The target, a DnaA N-terminal domain-containing protein from Aneurinibacillus: MDTIWQETMNRLQKKMSGPSFETWIKGLTLQSFDEANNRMIIGAENEFTRQWIETRMKDLLEDTLFEVAGERYVLAFTVTVKDYLRYSMEQLPPKVDMREENDRASRELMEQVLAEMQSLNQRLDRVETQLLDIKNDIKKIASPTKIPRPVK

The starting design, an 80-residue minibinder: SSIAVLEQLLAIYGNIGELAEIQKRKVDQTLEDAGHATQAEKDPKKKASMTEDTNLLLKIGNLMIPAIEKEDRIKKLINN

The two are predicted to dock like this:
Amino acid sequence: MDTIWQETMNRLQKKMSGPSFETWIKGLTLQSFDEANNRMIIGAENEFTRQWIETRMKDLLEDTLFEVAGERYVLAFTVTVKDYLRYSMEQLPPKVDMREENDRASRELMEQVLAEMQSLNQRLDRVETQLLDIKNDIKKIASPTKIPRPVK
Amino acid sequence: SSIAVLEQLLAIYGNIGELAEIQKRKVDQTLEDAGHATQAEKDPKKKASMTEDTNLLLKIGNLMIPAIEKEDRIKKLINN
């Protein structure tokens, strides 16, 4: 099973951009495999990644596993042990108080995404400015001497 | 150096661009579902909480449009 997992990861790395693979796939781990039901439990580093993989990349992962192994697997996604506190809160039964706790955790996740989008916009602004500065510097180097003879 | 900046841009572009596109589709679907569920909810306290969650999702979605536009401008700068 580990060989199938490794080859699947290698294929996904070729099917995706390097940064996308690093963001979504590289951190995934095969937590367990149930041979009787062809069921894989796959661990993600945090709840945001788990939810994203389950909703957006499950089909890609299933299809790539089929390419490698020739079998269809049933995939389940969980958060890894290093995010255990968050995972433990999600395992508790949904009582009235627990629903309030779960609603707070969901809102905190949305607030984290909001902060990430704000940071993304700031980083994109800085990158655009740096690119414009670099382009201006290149223009100055290329322009100050009217070198070319039209040669040839 | 220009090579180091290009490597930073490729790393940022690949992670952030795909994240923004993926999050926008998720936000649009979630807003549609949340709008339906909020309209159906009769408990005023729960409806107010669902409205707050919808407002957070709207804020997230509103940041994705500028991010996509900046990403497109950055793509053009790289390709020139």

The starting site ran along a target helix from R107 to K135. Its hydrophobic stripe, including M110, L114, M117, L124, V127 and L131, was flanked by polar residues such as R107, N121, D125 and E128. The binder's third helix lay along this stripe, helped by its first helix and the loop after it. All structures and binding outcomes here came from computer prediction, and none was measured.

Variant 1, K70R, was predicted to bind more weakly than the starting design, which remained the working design. Binder K70 had hydrogen-bonded to target N121, packed against L124 and formed a salt bridge with D125. With arginine, the complex could not be modelled reliably. The charge was conserved, so the broader guanidinium group may have fitted poorly among these partners.

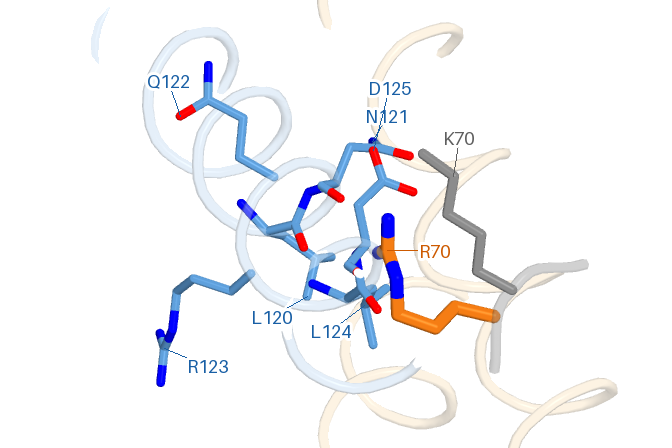
Binder edit K70R near target N121, L124 and D125, with the old side chain in gray, the new one in orange and target residues in blue. Here and below, any dashes link polar atoms that lie close in one sampled model; the text follows the consensus of the predictions, so the two can differ.

Variant 2, E18D+L63N, yielded a binder that probably gripped less firmly in the model, and it was dropped. Binder E18 had no consistent partner, whereas L63 rested on target M117 and Q118 and made a backbone hydrogen bond to N121. The variant's placement was uncertain. A polar amide on the hydrophobic stripe was the likelier problem, although neither edit was tested alone.

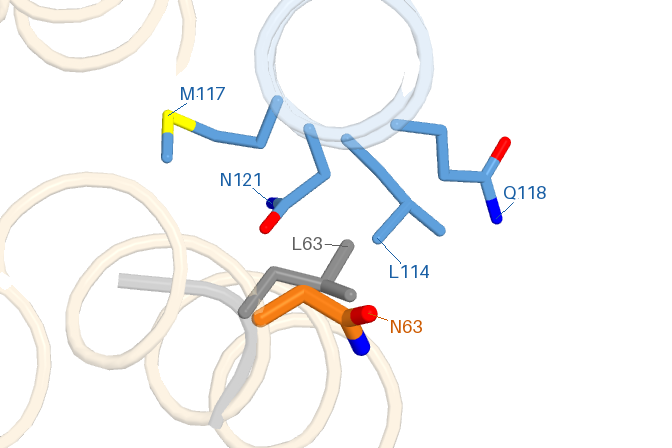
Binder edit L63N among target L114, M117, Q118 and N121.

From what the model said, variant 3, R73K+I78G, diminished binding, so it was set aside. Binder R73 had lain against target E128 in a salt bridge, while I78 only grazed L131. No dependable arrangement emerged afterwards. Lysine may have paired less well with the glutamate, or glycine may have loosened the end of the helix.

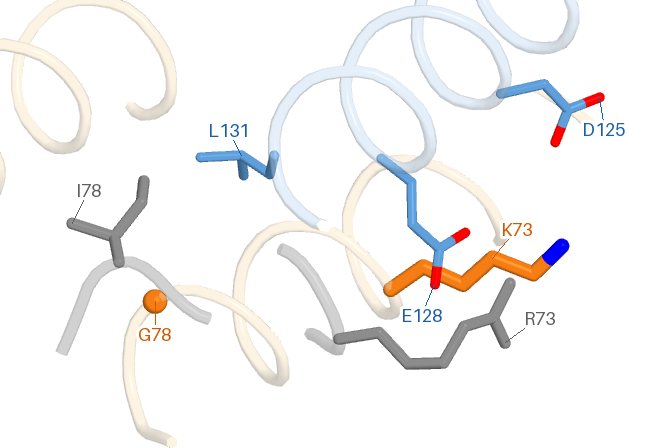
Binder edits R73K+I78G near target D125, E128 and L131.

With variant 4, S49E, predicted affinity went down, and the serine stayed. Binder S49 had hydrogen-bonded to target R107. Glutamate might seem a natural partner for arginine, but the model could not settle on a complex. The position may have suited a short side chain better than a long, charged one.

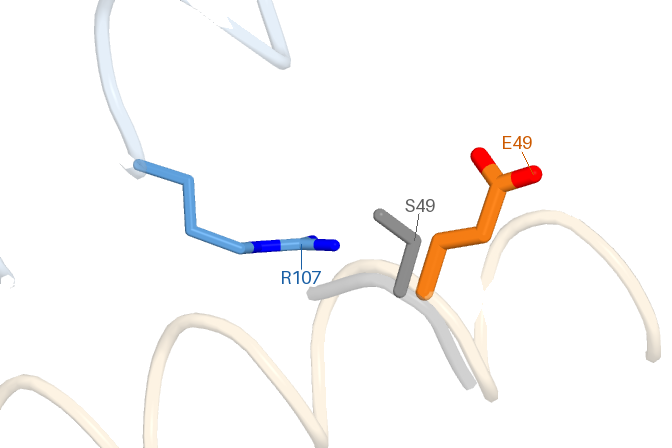
Binder edit S49E beside target R107.

Variant 5, L77R, bound more weakly in the prediction than the working design and was discarded. Binder L77 had nestled against target L131, L132 and K135, and the arginine version had no trustworthy placement. A positive charge was plausibly unwelcome beside two leucines and a lysine.

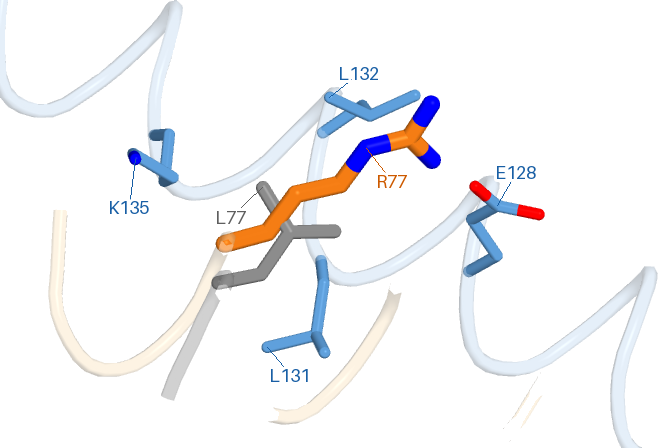
Binder edit L77R near target E128, L131, L132 and K135.

Variant 6, E52R+M64K, gave a looser predicted grip and was also left behind. Binder E52 had formed a salt bridge with target R107, and binder M64 had packed against target M117. The new contacts could not be established. One edit set like charges together and the other put a charge on the hydrophobic stripe, so either could have been responsible.

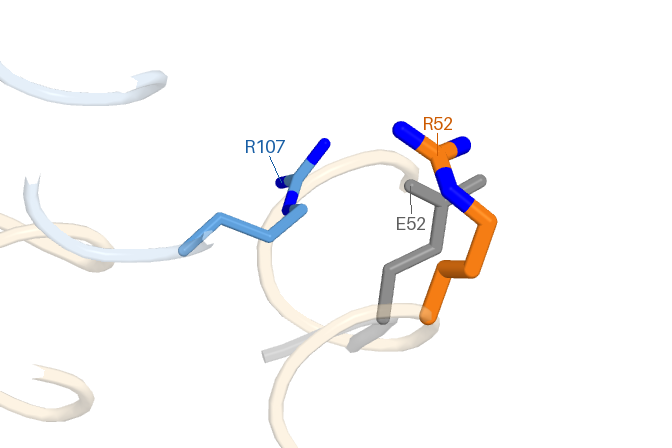
Binder edit E52R beside target R107.

According to the model, variant 7, I16T, greatly enhanced binding, and it became the working design. Binder I16, in the loop, had packed against target L120 and L124, but threonine made no lasting contact. The binder adopted a different pose, in which its second helix met a target patch around W24 and W52. The threonine's own contacts did not explain the gain. Removing the isoleucine may have released the binder from a less favorable arrangement.

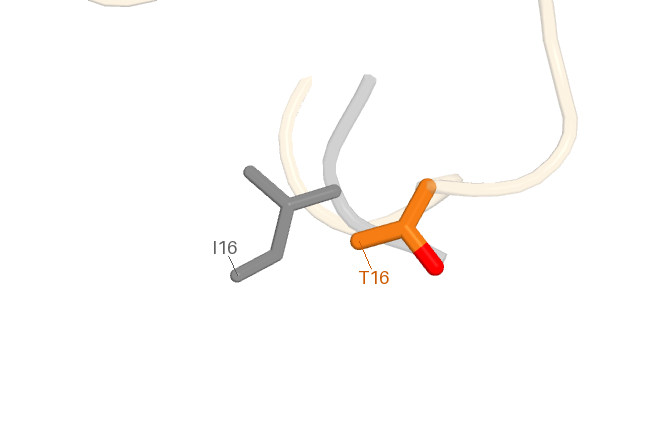
Binder edit I16T with the two designs superimposed and no target residue near enough to draw.

For variant 8, N62D, predicted affinity fell sharply, and the asparagine was retained. In the new pose, binder N62 hydrogen-bonded to target R56. Aspartate is nearly the same size and could in principle pair with arginine, yet it left the complex poorly defined. The site may have needed a neutral amide, which can donate hydrogen bonds as well as accept them.

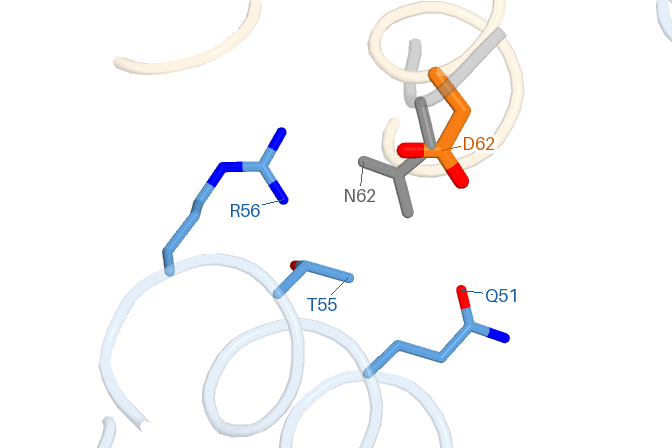
Binder edit N62D near target Q51, T55 and R56.

Variant 9, E32I+K70N, was predicted to bind far more weakly than the working design and went no further. Binder E32 had hydrogen-bonded to target S20 and W24 while packing against W24 and W52. Binder K70 still engaged target N121, L124 and D125. The variant could not be placed with confidence. Isoleucine offers no side-chain hydrogen bonds, and asparagine lacks lysine's reach and charge, so both edits may have contributed.

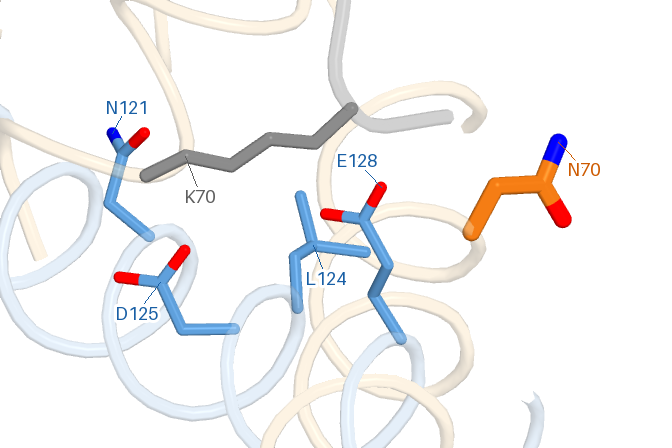
Binder edit K70N near target N121, L124, D125 and E128.

Variant 10, G35Y+K45V, yielded a firmer modelled grip and became the working design. Binder G35 had only brushed target T23, W24 and F48. Tyrosine packed against all three and hydrogen-bonded to N46 and T49, a natural role for an aromatic ring with a polar tip. Binder D28 also gained packing against target W52 and R56. Meanwhile, binder position 45 lost its salt bridge to target D97, and the valine found no regular partner. The contacts pointed to the tyrosine as the source of the gain, but it was not tested alone.

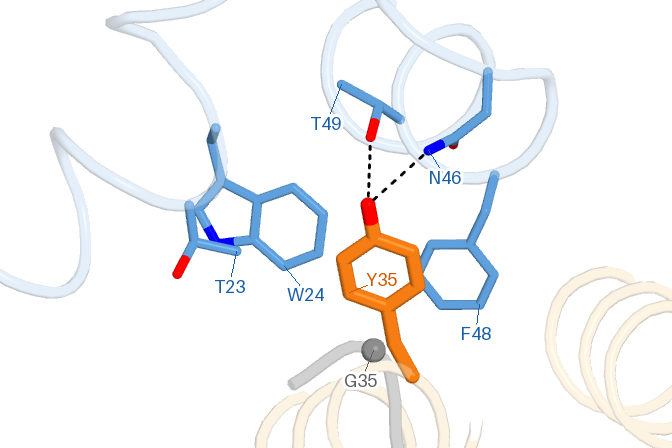
Binder edit G35Y among target T23, W24, N46, F48 and T49.

From the model's account, variant 11, K47R, had little effect on binding, and the working design stood. Neither lysine nor arginine at binder position 47 held a steady contact with the target. Swapping one positive side chain for another presumably mattered little there.

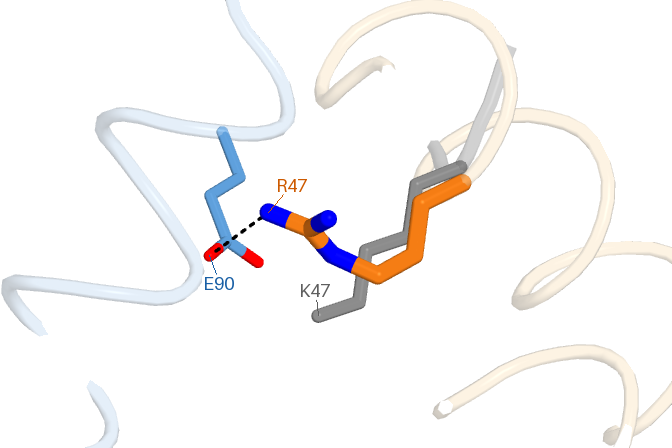
Binder edit K47R with target E90 drawn.

With variant 12, E32R, predicted affinity dropped steeply, so the glutamate was kept. Binder E32 had packed against target W24, and arginine touched both W24 and W52. Touching more of the target was evidently not enough, and the contacts did not explain the loss. The reversed charge or added bulk may have suited this patch poorly.

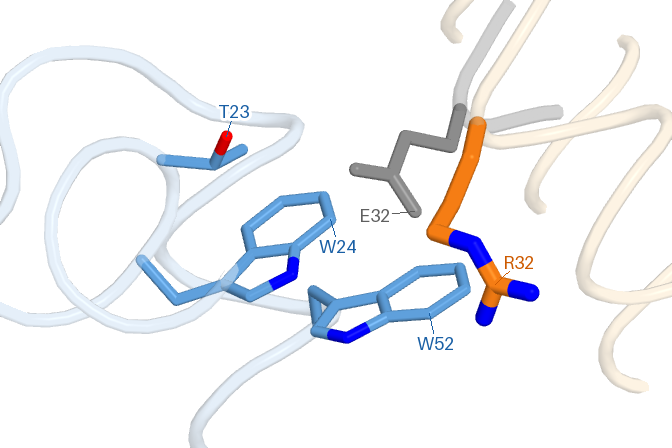
Binder edit E32R near target T23, W24 and W52.

Variant 13, L77F, was predicted to bind about as strongly as the working design and was not adopted. Phenylalanine kept the leucine's contacts with target L131 and K135 but lost L132. Nearby, binder K70 gained packing against target E128 as R73 lost it, and binder I74 lost touch with target L124. This end of the interface seemed to accept a larger hydrophobic group without profiting from it.

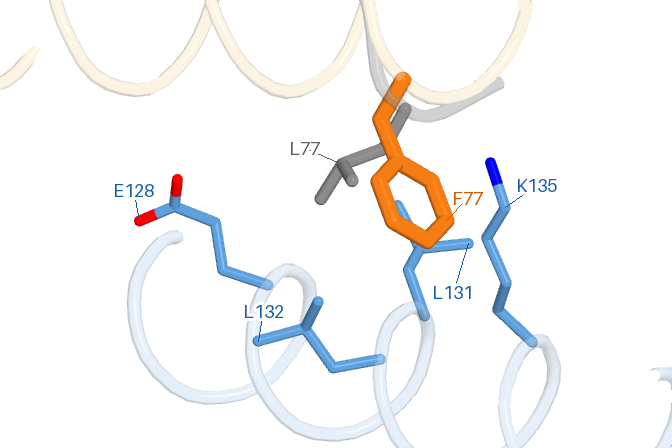
Binder edit L77F near target E128, L131, L132 and K135.

Variant 14, V45A+L77F, gripped about as firmly in the model as the working design, which again stood. The phenylalanine and its neighbors rearranged just as before. Binder V45 had no stable partner, and alanine only skimmed target L92. Since L77F alone had been neutral, trimming position 45 apparently made little difference.

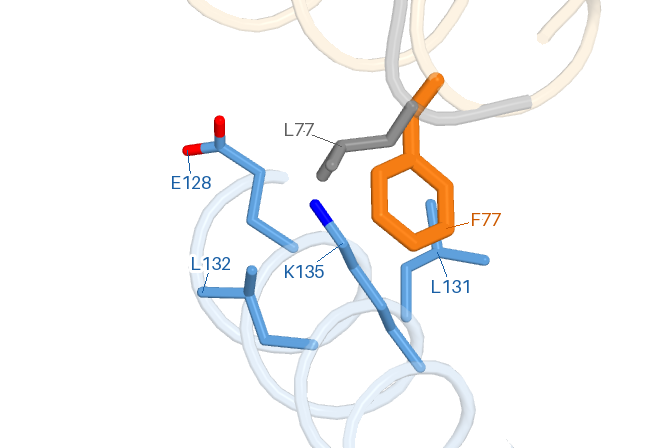
Binder edit L77F, from the V45A+L77F variant, near target E128, L131, L132 and K135.

By the model's estimate, variant 15, E52I, enhanced binding, and it became the working design. Binder E52 had both packed against target R107 and formed a salt bridge with it. Isoleucine kept only the packing, so the contacts alone did not account for the gain. Binder D53 still paired with R107, and a nonpolar neighbor for the arginine's hydrocarbon stem may have been worth more than a second acid.

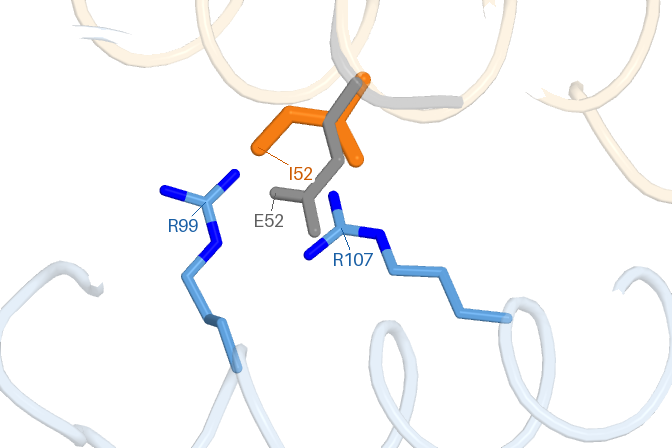
Binder edit E52I near target R99 and R107.

For variant 16, E71M, predicted affinity was essentially unchanged, and the edit was not carried forward. Binder E71 had packed against target L124, which methionine only just reached. A more hydrophobic side chain probably offered little because it did not settle onto the leucine.

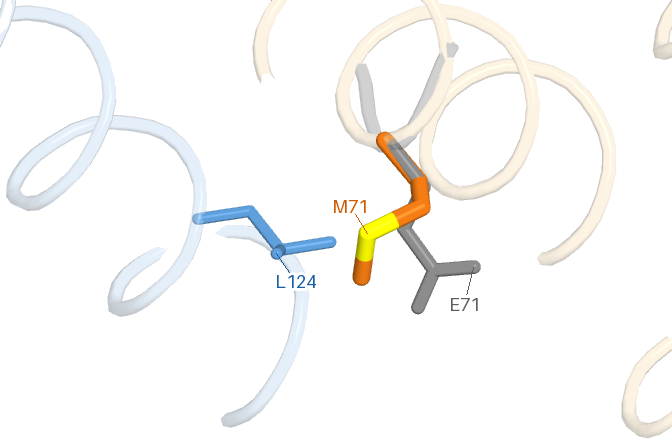
Binder edit E71M beside target L124.

Variant 17, D28P+S49E, was predicted to bind much more weakly than the working design and was rejected. Binder D28 had packed against target W52 and R56, with a salt bridge to R56, and proline lost these contacts. At binder position 49, glutamate traded serine's side-chain hydrogen bonds to target D103 and R107 for a salt bridge to R107, keeping the backbone hydrogen bond. The pose shifted. Binder L56 gained target E111, but binder Y13, L31 and E32 lost target M117, W52 and W24, respectively. Proline may have distorted the second helix, although S49E had been unfavorable on its own in the earlier pose.

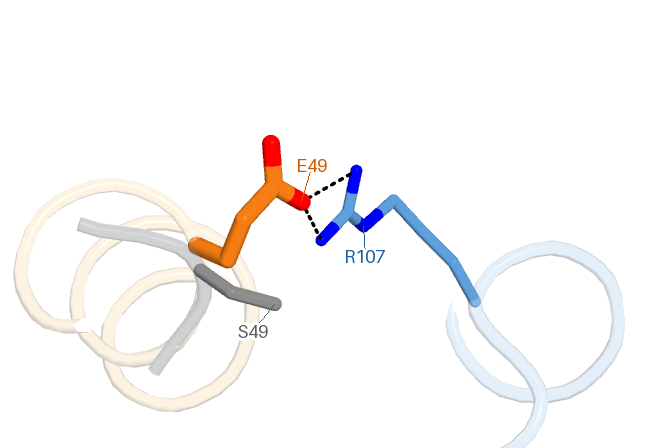
Binder edit S49E beside target R107, with the two designs superimposed.

Variant 18, D53Q+L77N, yielded a far looser predicted grip and was not kept. Binder D53 had formed a salt bridge with target R107 and packed against M110, despite lying near the like-charged D103. Binder L77 had covered target L131 and L132. The variant took a different pose, with glutamine against target L120 and asparagine making no sustained contact. Weakening both ends of the binder's long helical contact may have let it slip, but the two effects could not be separated.

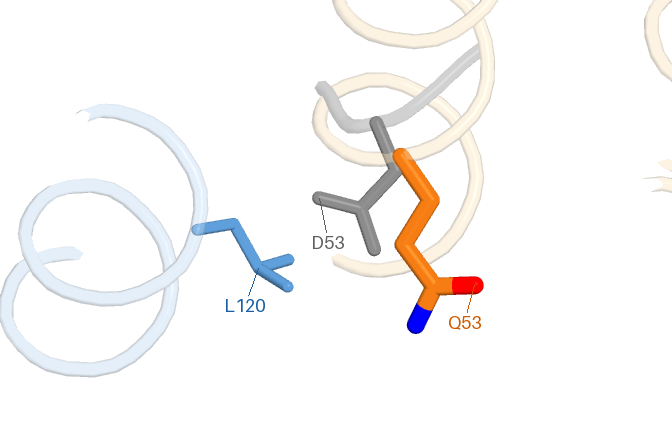
Binder edit D53Q near target L120, with the two designs superimposed.

The best design overall was variant 15, carrying I16T+G35Y+K45V+E52I. It was predicted to bind far better than the starting design, with a confidently modelled interface.

Its sequence: SSIAVLEQLLAIYGNTGELAEIQKRKVDQTLEDAYHATQAEKDPVKKASMTIDTNLLLKIGNLMIPAIEKEDRIKKLINN

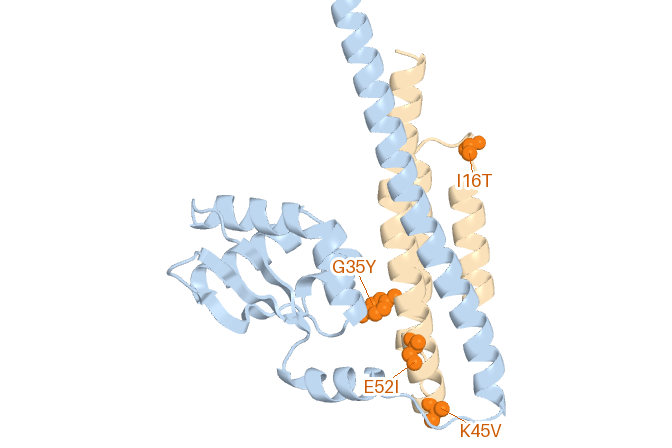
The whole final complex, with the target in pale blue, the binder in pale orange and side chains that differ from the start as orange spheres.

The predictions favored a binder that engaged two target surfaces together. Along the long target helix, binder L56, L57, I60, L63, M64, I74 and L77 supplied hydrophobic packing, with position 77 accepting leucine or phenylalanine. Polar partners lined that stripe: a small serine at binder position 49 and aspartate at 53 for target R107, lysine at 70 for N121 and D125, and arginine at 73 for E128. At binder position 52, isoleucine was preferred to glutamate.

On the target's aromatic patch of W24, F48 and W52, the favored design placed tyrosine at binder position 35, glutamate at 32 and leucines at 31 and 58, while D28 and a neutral N62 met target R56. This arrangement appeared once the loop isoleucine at binder position 16 became threonine.

The predictions argued against arginine at binder positions 32, 70 and 77, and against acids at 49 and 62. Less certainly, because the edits came in pairs, they discouraged polar side chains on the hydrophobic stripe and proline in the second helix. Neither a conserved charge nor an apparent new salt bridge was enough to make an edit safe in these models.